Researcher: The target is a FAS1-like dehydratase domain-containing protein from Pseudomonadota, possibly just one domain: MIDRALIGTTVASGAVHVERGRLRLFAKAVGLRDPACFDLDAARAAGYPDLLVPPTYAFTLESDLPGRRAIAEVLGVPPARMLHGEQSFEWLGDAFAGQTLHVSARITGIESKKGGLLEAVERRTTVTHADGRPVANLVSVLVVRHG

The starting minibinder is: MTVRVIVETPDMRVEVIVTEKDGKLTYFLKGKFNEKAQKNFEKAILQMFRIYDEETERLKKLLRAQ

Backbone model:
């Protein structure tokens, strides 16, 4: 049974610089259709200062944080028993290449299910501009199997 | 105006919620992954992102066509 005292624990925190090359690779991997995310001329024609960060790019920011702790290590569970059950994104403001985004991820909930055979772990990630203006909130629900 | 699009695949159920108010679009995306998705989760999550991008672009075109 996962220690409930872990609720509130920061598992990753730091700043990520948004690079054009990383955005273009992401756009290619996903097959994004909005050229503002990968074509600088298109971004500027749309009135953006640089390549537009697509909302789902925020998913990659958590894994790029220096000093990131593996969530399974923080929870004290084998990684093989963890599944990614849900992922959500809430978009609050635009971001662009050349900006530095502050990213903080923490455990916000641990709930037993199926008589303790499963535990659902909620991880929330906030993404803000360096000045604190909000960009996105992400929620991951990870499922830990104990049986 | 709020539009909710649900797309189901063998691996996941994806909800895209787009709200338009005063010419501004806001977006919420949620994916719920089943056990099949876990066999290759990187592929499943990219598919979720493609569904999101495709549905939001389709809605933008509809709004511009008025």
């Amino acid at each position: 049974m996962i220690d409930r005292a872990l609720i509130g624990t920061t598992v990753a925190s730091g700043a990520v610089h948004v690079e054009r090359g990383r955005l273009r690779l992401f756009a290619k991997a996903v097959g994004l259709r909005d050229p503002a995310c990968f074509d600088l001329d298109a971004a500027r024609a749309a009135g953006y200062p640089d390549l537009l960060v697509p909302p789902t790019y925020a998913f990659t920011l958590e894994s790029d944080l220096p000093g990131r702790r593996a969530i399974a290590e923080v929870l004290g569970v084998p990684p093989a028993r963890m599944l990614h059950g849900e992922q959500s994104f809430e978009w609050l403001g635009d971001a662009f290449a050349g900006q530095t985004l502050h990213v903080s991820a923490r455990i916000t909930g641990i709930e037993s299910k199926k008589g303790g055979l499963l535990e659902a772990v909620e991880r929330r990630t906030t993404v803000t501009h360096a000045d604190g203006r909000p960009v996105a909130n992400l929620v991951s629900v990870l499922v830990v199997r104990h049986g | 105006m709020t539009v909710r699009v649900i797309v189901e695949t063998p691996d996941m159920r994806v909800e895209v919620i787009v709200t338009e108010k005063d010419g501004k679009l806001t977006y919420f995306l949620k994916g719920k992954f089943n056990e099949k998705a876990q066999k290759n989760f990187e592929k499943a999550i990219l598919q979720m992102f493609r569904i999101y991008d495709e549905e939001t672009e389709r809605l933008k075109k509809l709004l511009r066509a008025q």

Where do they meet?

Modeller: The binder's third strand pairs with the target strand from G85 to W91. Its second helix covers target F26, V30, P55, T56 and F59, and reaches the target loop bearing R33 and D34. All structures and outcomes here come from predictions and their scores, with no affinity measured.

Researcher: What does L to W at binder position 29 do?

Modeller: L29 rests against target F89 and hydrogen-bonds to it through the backbone. The mutant is far inferior by the score. It has no reliable placement, perhaps because tryptophan is too bulky for the paired strands.

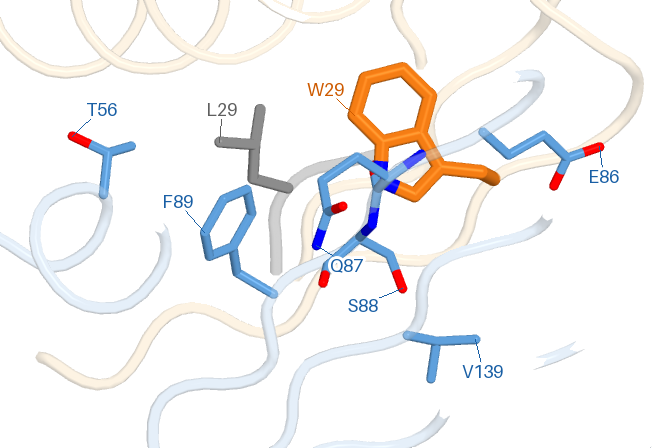
L to W at position 29 on the earlier pose near target F89, with the old side chain gray, the new orange and target residues blue. Dashes in these pictures mark polar contacts in a single prediction; some don't hold up in repeat predictions, and the text doesn't count them.

Researcher: And F to R at position 33 with M to E at position 48?

Modeller: F33 pairs with target G85 and touches E86, while M48 meets target Q87 and F89. This scores as far inferior, with no dependable pose. Either new charge may be costly to bury.

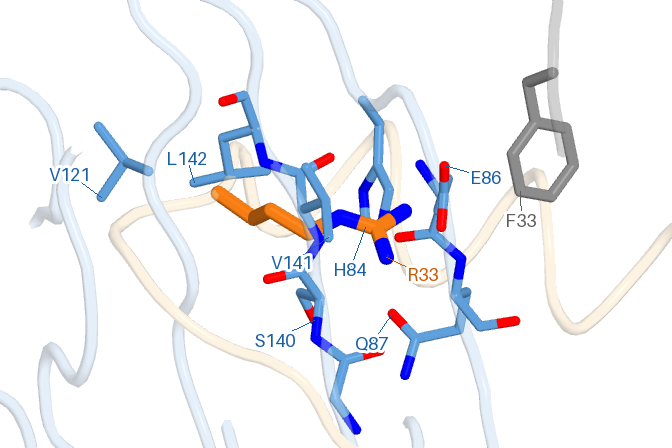
F to R at position 33 on the earlier pose, near target H84, E86 and Q87.

Researcher: What about F to W at both positions 28 and 33?

Modeller: F28 lies over target S88 and E90, and F33 over target G85 and E86. The pair is far inferior. Its placement is uncertain, and either larger ring could be responsible.

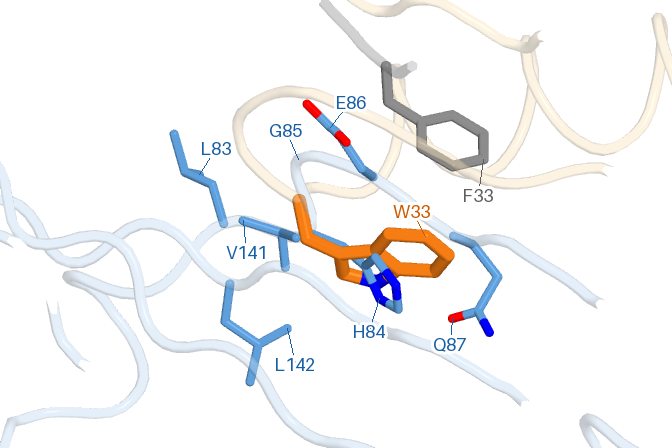
F to W at position 33 on the earlier pose, near target H84, G85 and Q87.

Researcher: And F to W at position 33 alone?

Modeller: Replacing just that ring beside target G85 is also far inferior. This mutation suffices to leave the pose unresolved, suggesting limited room there.

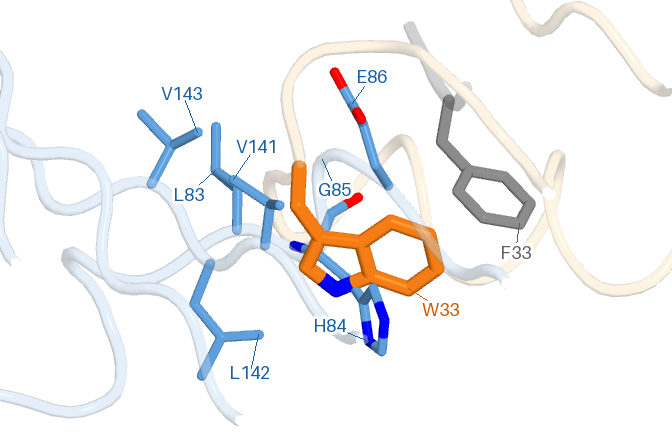
F to W at position 33 on the earlier pose, near target L83, G85 and E86.

Researcher: How does E to A at position 54 fare?

Modeller: E54 forms a salt bridge with target R33. The mutant is superior by the score and becomes the incumbent. Alanine only grazes that arginine, which now rests against binder D53. A small side chain may give it room to settle.

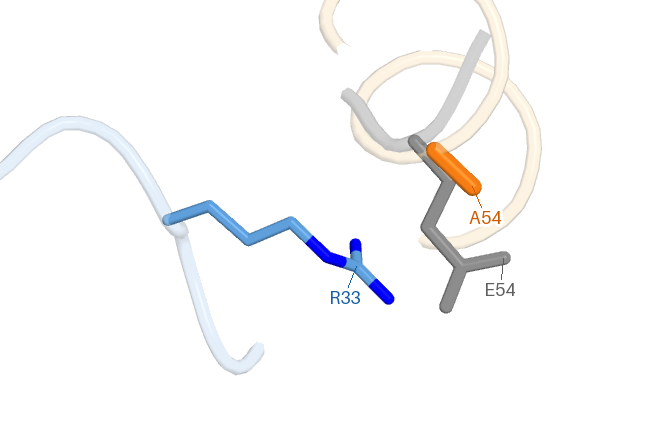
E to A at position 54, beside target R33.

Researcher: What of Y to K at position 27 with Q to Y at position 38?

Modeller: Y27 pairs with and leans on target W91, and Q38 touches target L83 and H84. The result is far inferior to the incumbent. No trustworthy pose emerges, so contacts cannot apportion the blame.

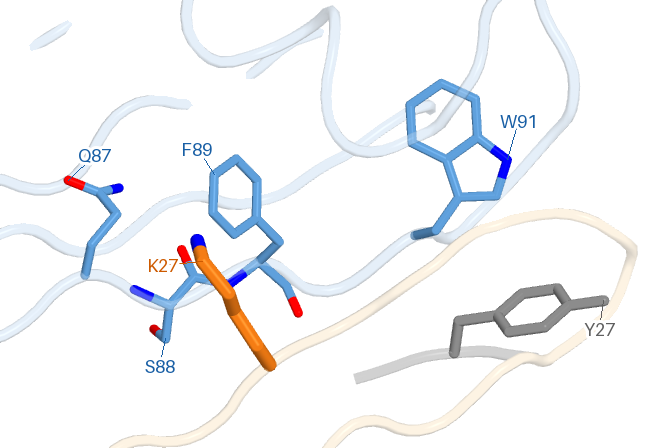
Y to K at position 27 on the earlier pose, near target F89 and W91.

Researcher: And Y to R at position 27 with R to Y at position 50?

Modeller: Y27 sits against target W91, while R50 hydrogen-bonds to the backbone of target A29 and V30. By the score, this is far inferior. The binder shifts, neither new residue keeps a stable contact, and binder L46 leaves target V30. Either mutation may remove an anchor.

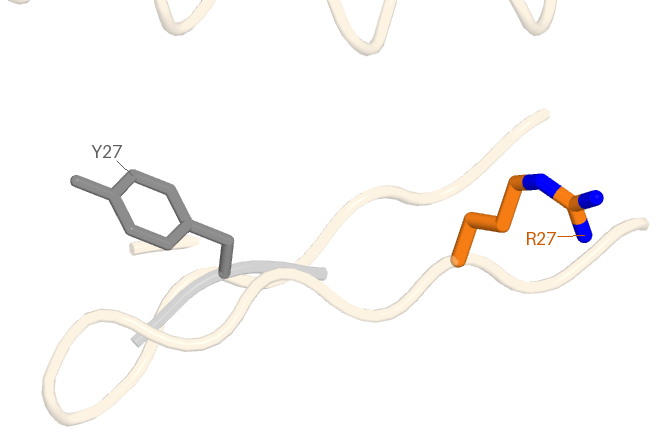
Y to R at position 27, with the old binder laid onto the new pose and no target residue near enough to draw.

Researcher: What happens with F to M at position 49?

Modeller: F49 nestles among target F26, V30, T56, F59 and F89. Methionine proves far inferior. It keeps those neighbours except F89, and binder D53 and E57 lose contacts with target R33. A flexible chain probably fills this hydrophobic pocket less fully than a broad ring.

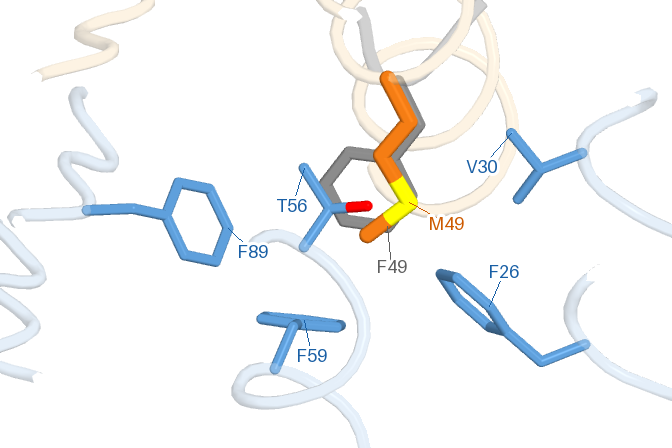
F to M at position 49, among target F26, V30, T56, F59 and F89.

Researcher: And F to L at position 49 with E to N at position 57?

Modeller: F49 occupies that pocket, while E57 touches target R33 and lies near the like-charged target D34. The combination is far inferior and cannot be placed reliably. Poorer pocket filling might outweigh any relief of repulsion, though the effects are not separated.

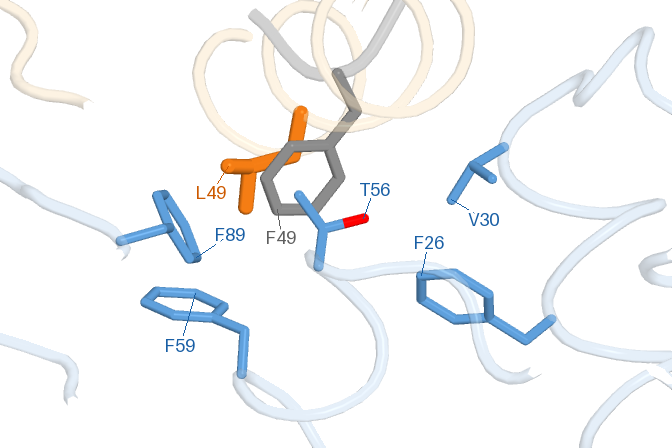
F to L at position 49, with target F26, F59 and F89.

Researcher: What about K to H at position 32 with Y to M at position 52?

Modeller: K32 lies against target E86, and Y52 against target P55 and T56. This mutant scores as superior, so both mutations join A54 in the incumbent. H32 only brushes target G85 and E86, M52 meets target T56 and F89, and binder I45 loses target Q87. Methionine may fit the pocket's rim better, but neither mutation can claim the credit alone.

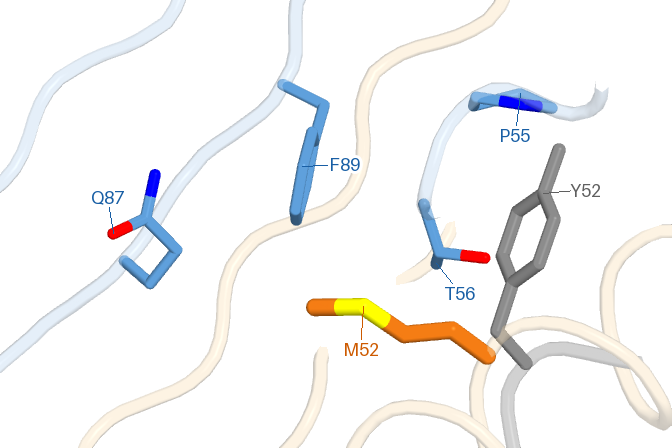
Y to M at position 52, near target P55, T56, Q87 and F89.

Researcher: How about Y to K at position 27 with F to M at position 49?

Modeller: Y27 contacts target W91, and F49 spans the pocket. The score makes this far inferior. K27 retains the contacts with target W91, but M49 again misses target F89, and binder R50 loses its hydrogen bond to target V30. Given its earlier showing alone, M49 is the likelier cause.

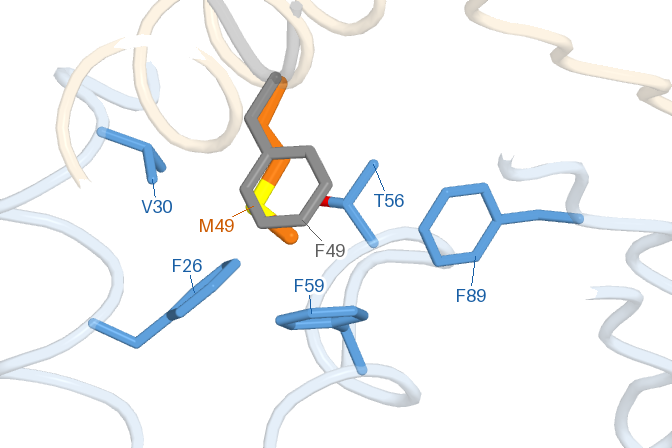
F to M at position 49, with target V30, F59 and F89.

Researcher: And G to A at position 31?

Modeller: G31 shares a backbone hydrogen bond with target Q87. The score is about level, so the incumbent stays. Alanine keeps the bond and its methyl seems tolerated. New contacts elsewhere, including a salt bridge from binder E35 to target R145, bring no evident gain.

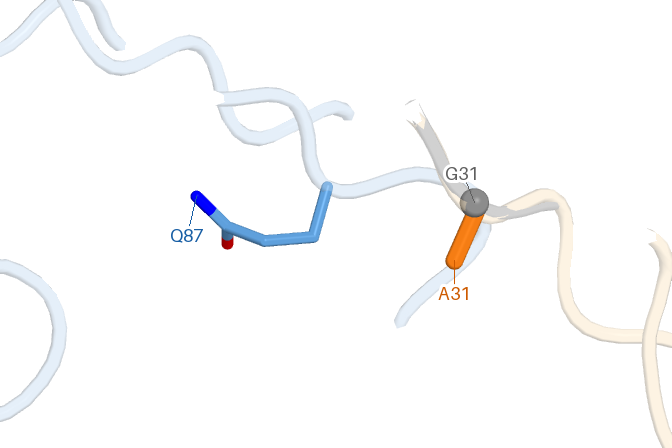
G to A at position 31, beside target Q87.

Researcher: What comes of H to K at position 32 with A to K at position 54?

Modeller: H32 skims target G85 and E86, and A54 now rests on target R33. This pair is far inferior. K32 regains target E86 and K54 touches target R33, while binder F28 and F33 lose target E90 and H84 respectively. Lysine beside arginine may be repelled, but the reversion at 32 could also matter.

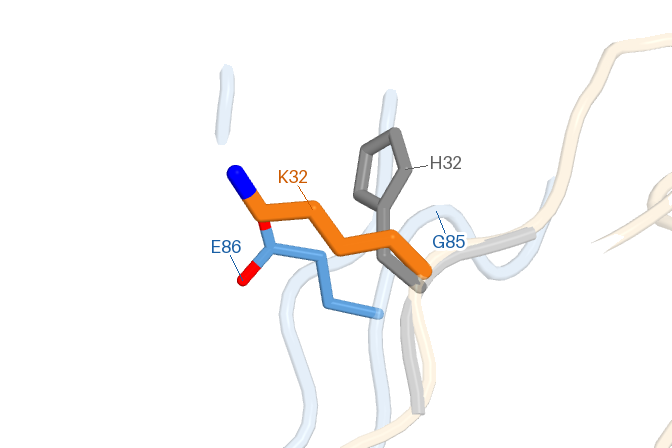
H to K at position 32, beside target G85 and E86.

Researcher: And F to Y at position 28?

Modeller: F28 covers target S88 and E90. The mutant roughly ties with the incumbent and is not kept. Tyrosine makes the same contacts, so its hydroxyl apparently adds little.

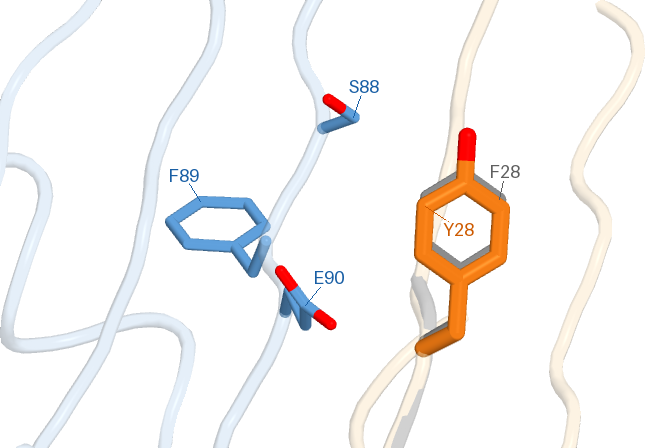
F to Y at position 28, near target S88, F89 and E90.

Researcher: What if F to Y at position 28 accompanies F to I at position 49?

Modeller: The original rings cover target S88 and E90 and fill the pocket, respectively. The mutant is inferior by the score. Y28 preserves its contacts, whereas I49 loses target F59 and F89. Since Y28 alone is neutral, isoleucine's shorter reach is the probable cause.

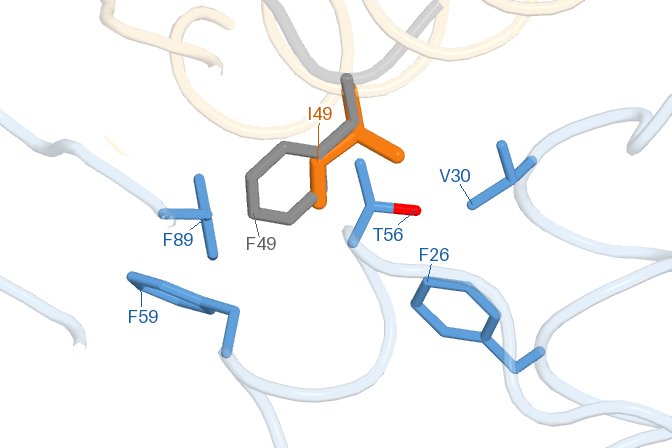
F to I at position 49, among target F26, V30, T56, F59 and F89.

Researcher: How does Q to Y at position 38 do alone?

Modeller: Q38 now touches target L83, H84 and G85. Tyrosine comes out inferior. Of those it keeps only L83, and although binder D53 gains a hydrogen bond to target T56, binder I45, L46 and M48 lose contacts. The ring may nudge the second helix out of its seat.

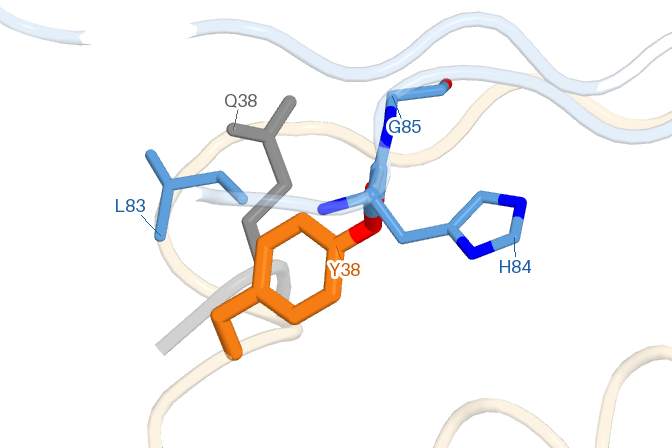
Q to Y at position 38, near target L83, H84 and G85.

Researcher: And F to L at position 49 alone?

Modeller: F49 reaches target F26, V30, T56, F59 and F89. Leucine is inferior by the score. It misses F59, and binder R50 loses its hydrogen bond to target V30. Hydrophobicity without the ring's breadth seems insufficient.

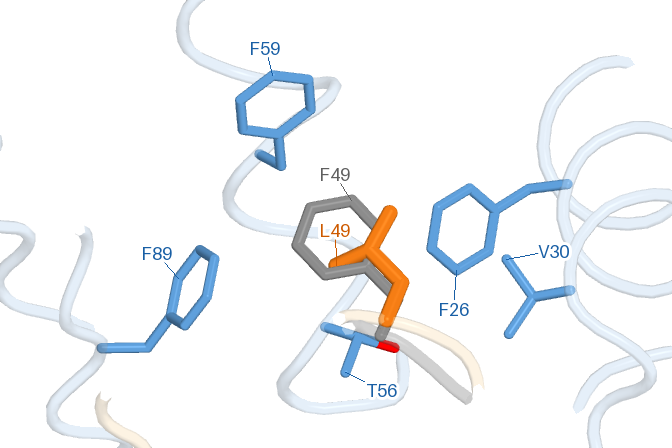
F to L at position 49, among target F26, V30, T56, F59 and F89.

Researcher: Which design is best overall?

Modeller: The incumbent carrying H32, M52 and A54, which is far superior to the start by the score and has a confidently predicted interface: MTVRVIVETPDMRVEVIVTEKDGKLTYFLKGHFNEKAQKNFEKAILQMFRIMDAETERLKKLLRAQ

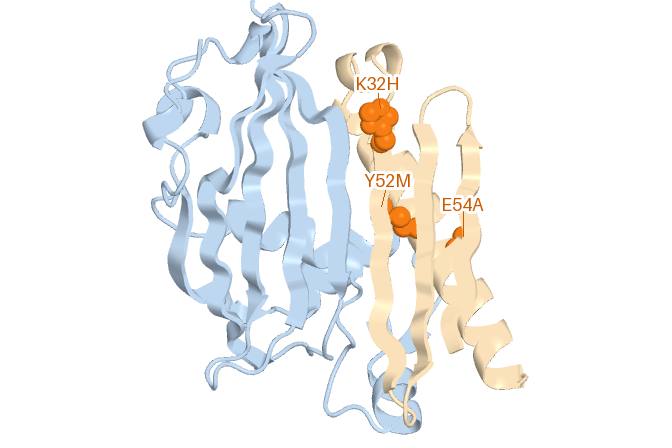
The final complex, with the target pale blue, the binder pale orange and side chains differing from the start as orange spheres.

Researcher: What does this target want from a binder?

Modeller: The predictions favor a strand whose positions 27, 29, 31 and 33 pair through the backbone with target W91, F89, Q87 and G85. They prefer leucine at 29 and phenylalanine at 33 over tryptophan, and glutamine at 38 over tyrosine, while tolerating tyrosine at 28 and alanine at 31.

On the binder's second helix, they favor phenylalanine at 49, where methionine, leucine and isoleucine each miss part of the pocket. Binder R50 and D53 supply hydrogen bonds to the target backbone, and M52 is favored together with the strand's H32. Beside target R33, the predictions prefer a small, neutral residue at binder position 54, avoiding glutamate despite its salt bridge, and possibly lysine too.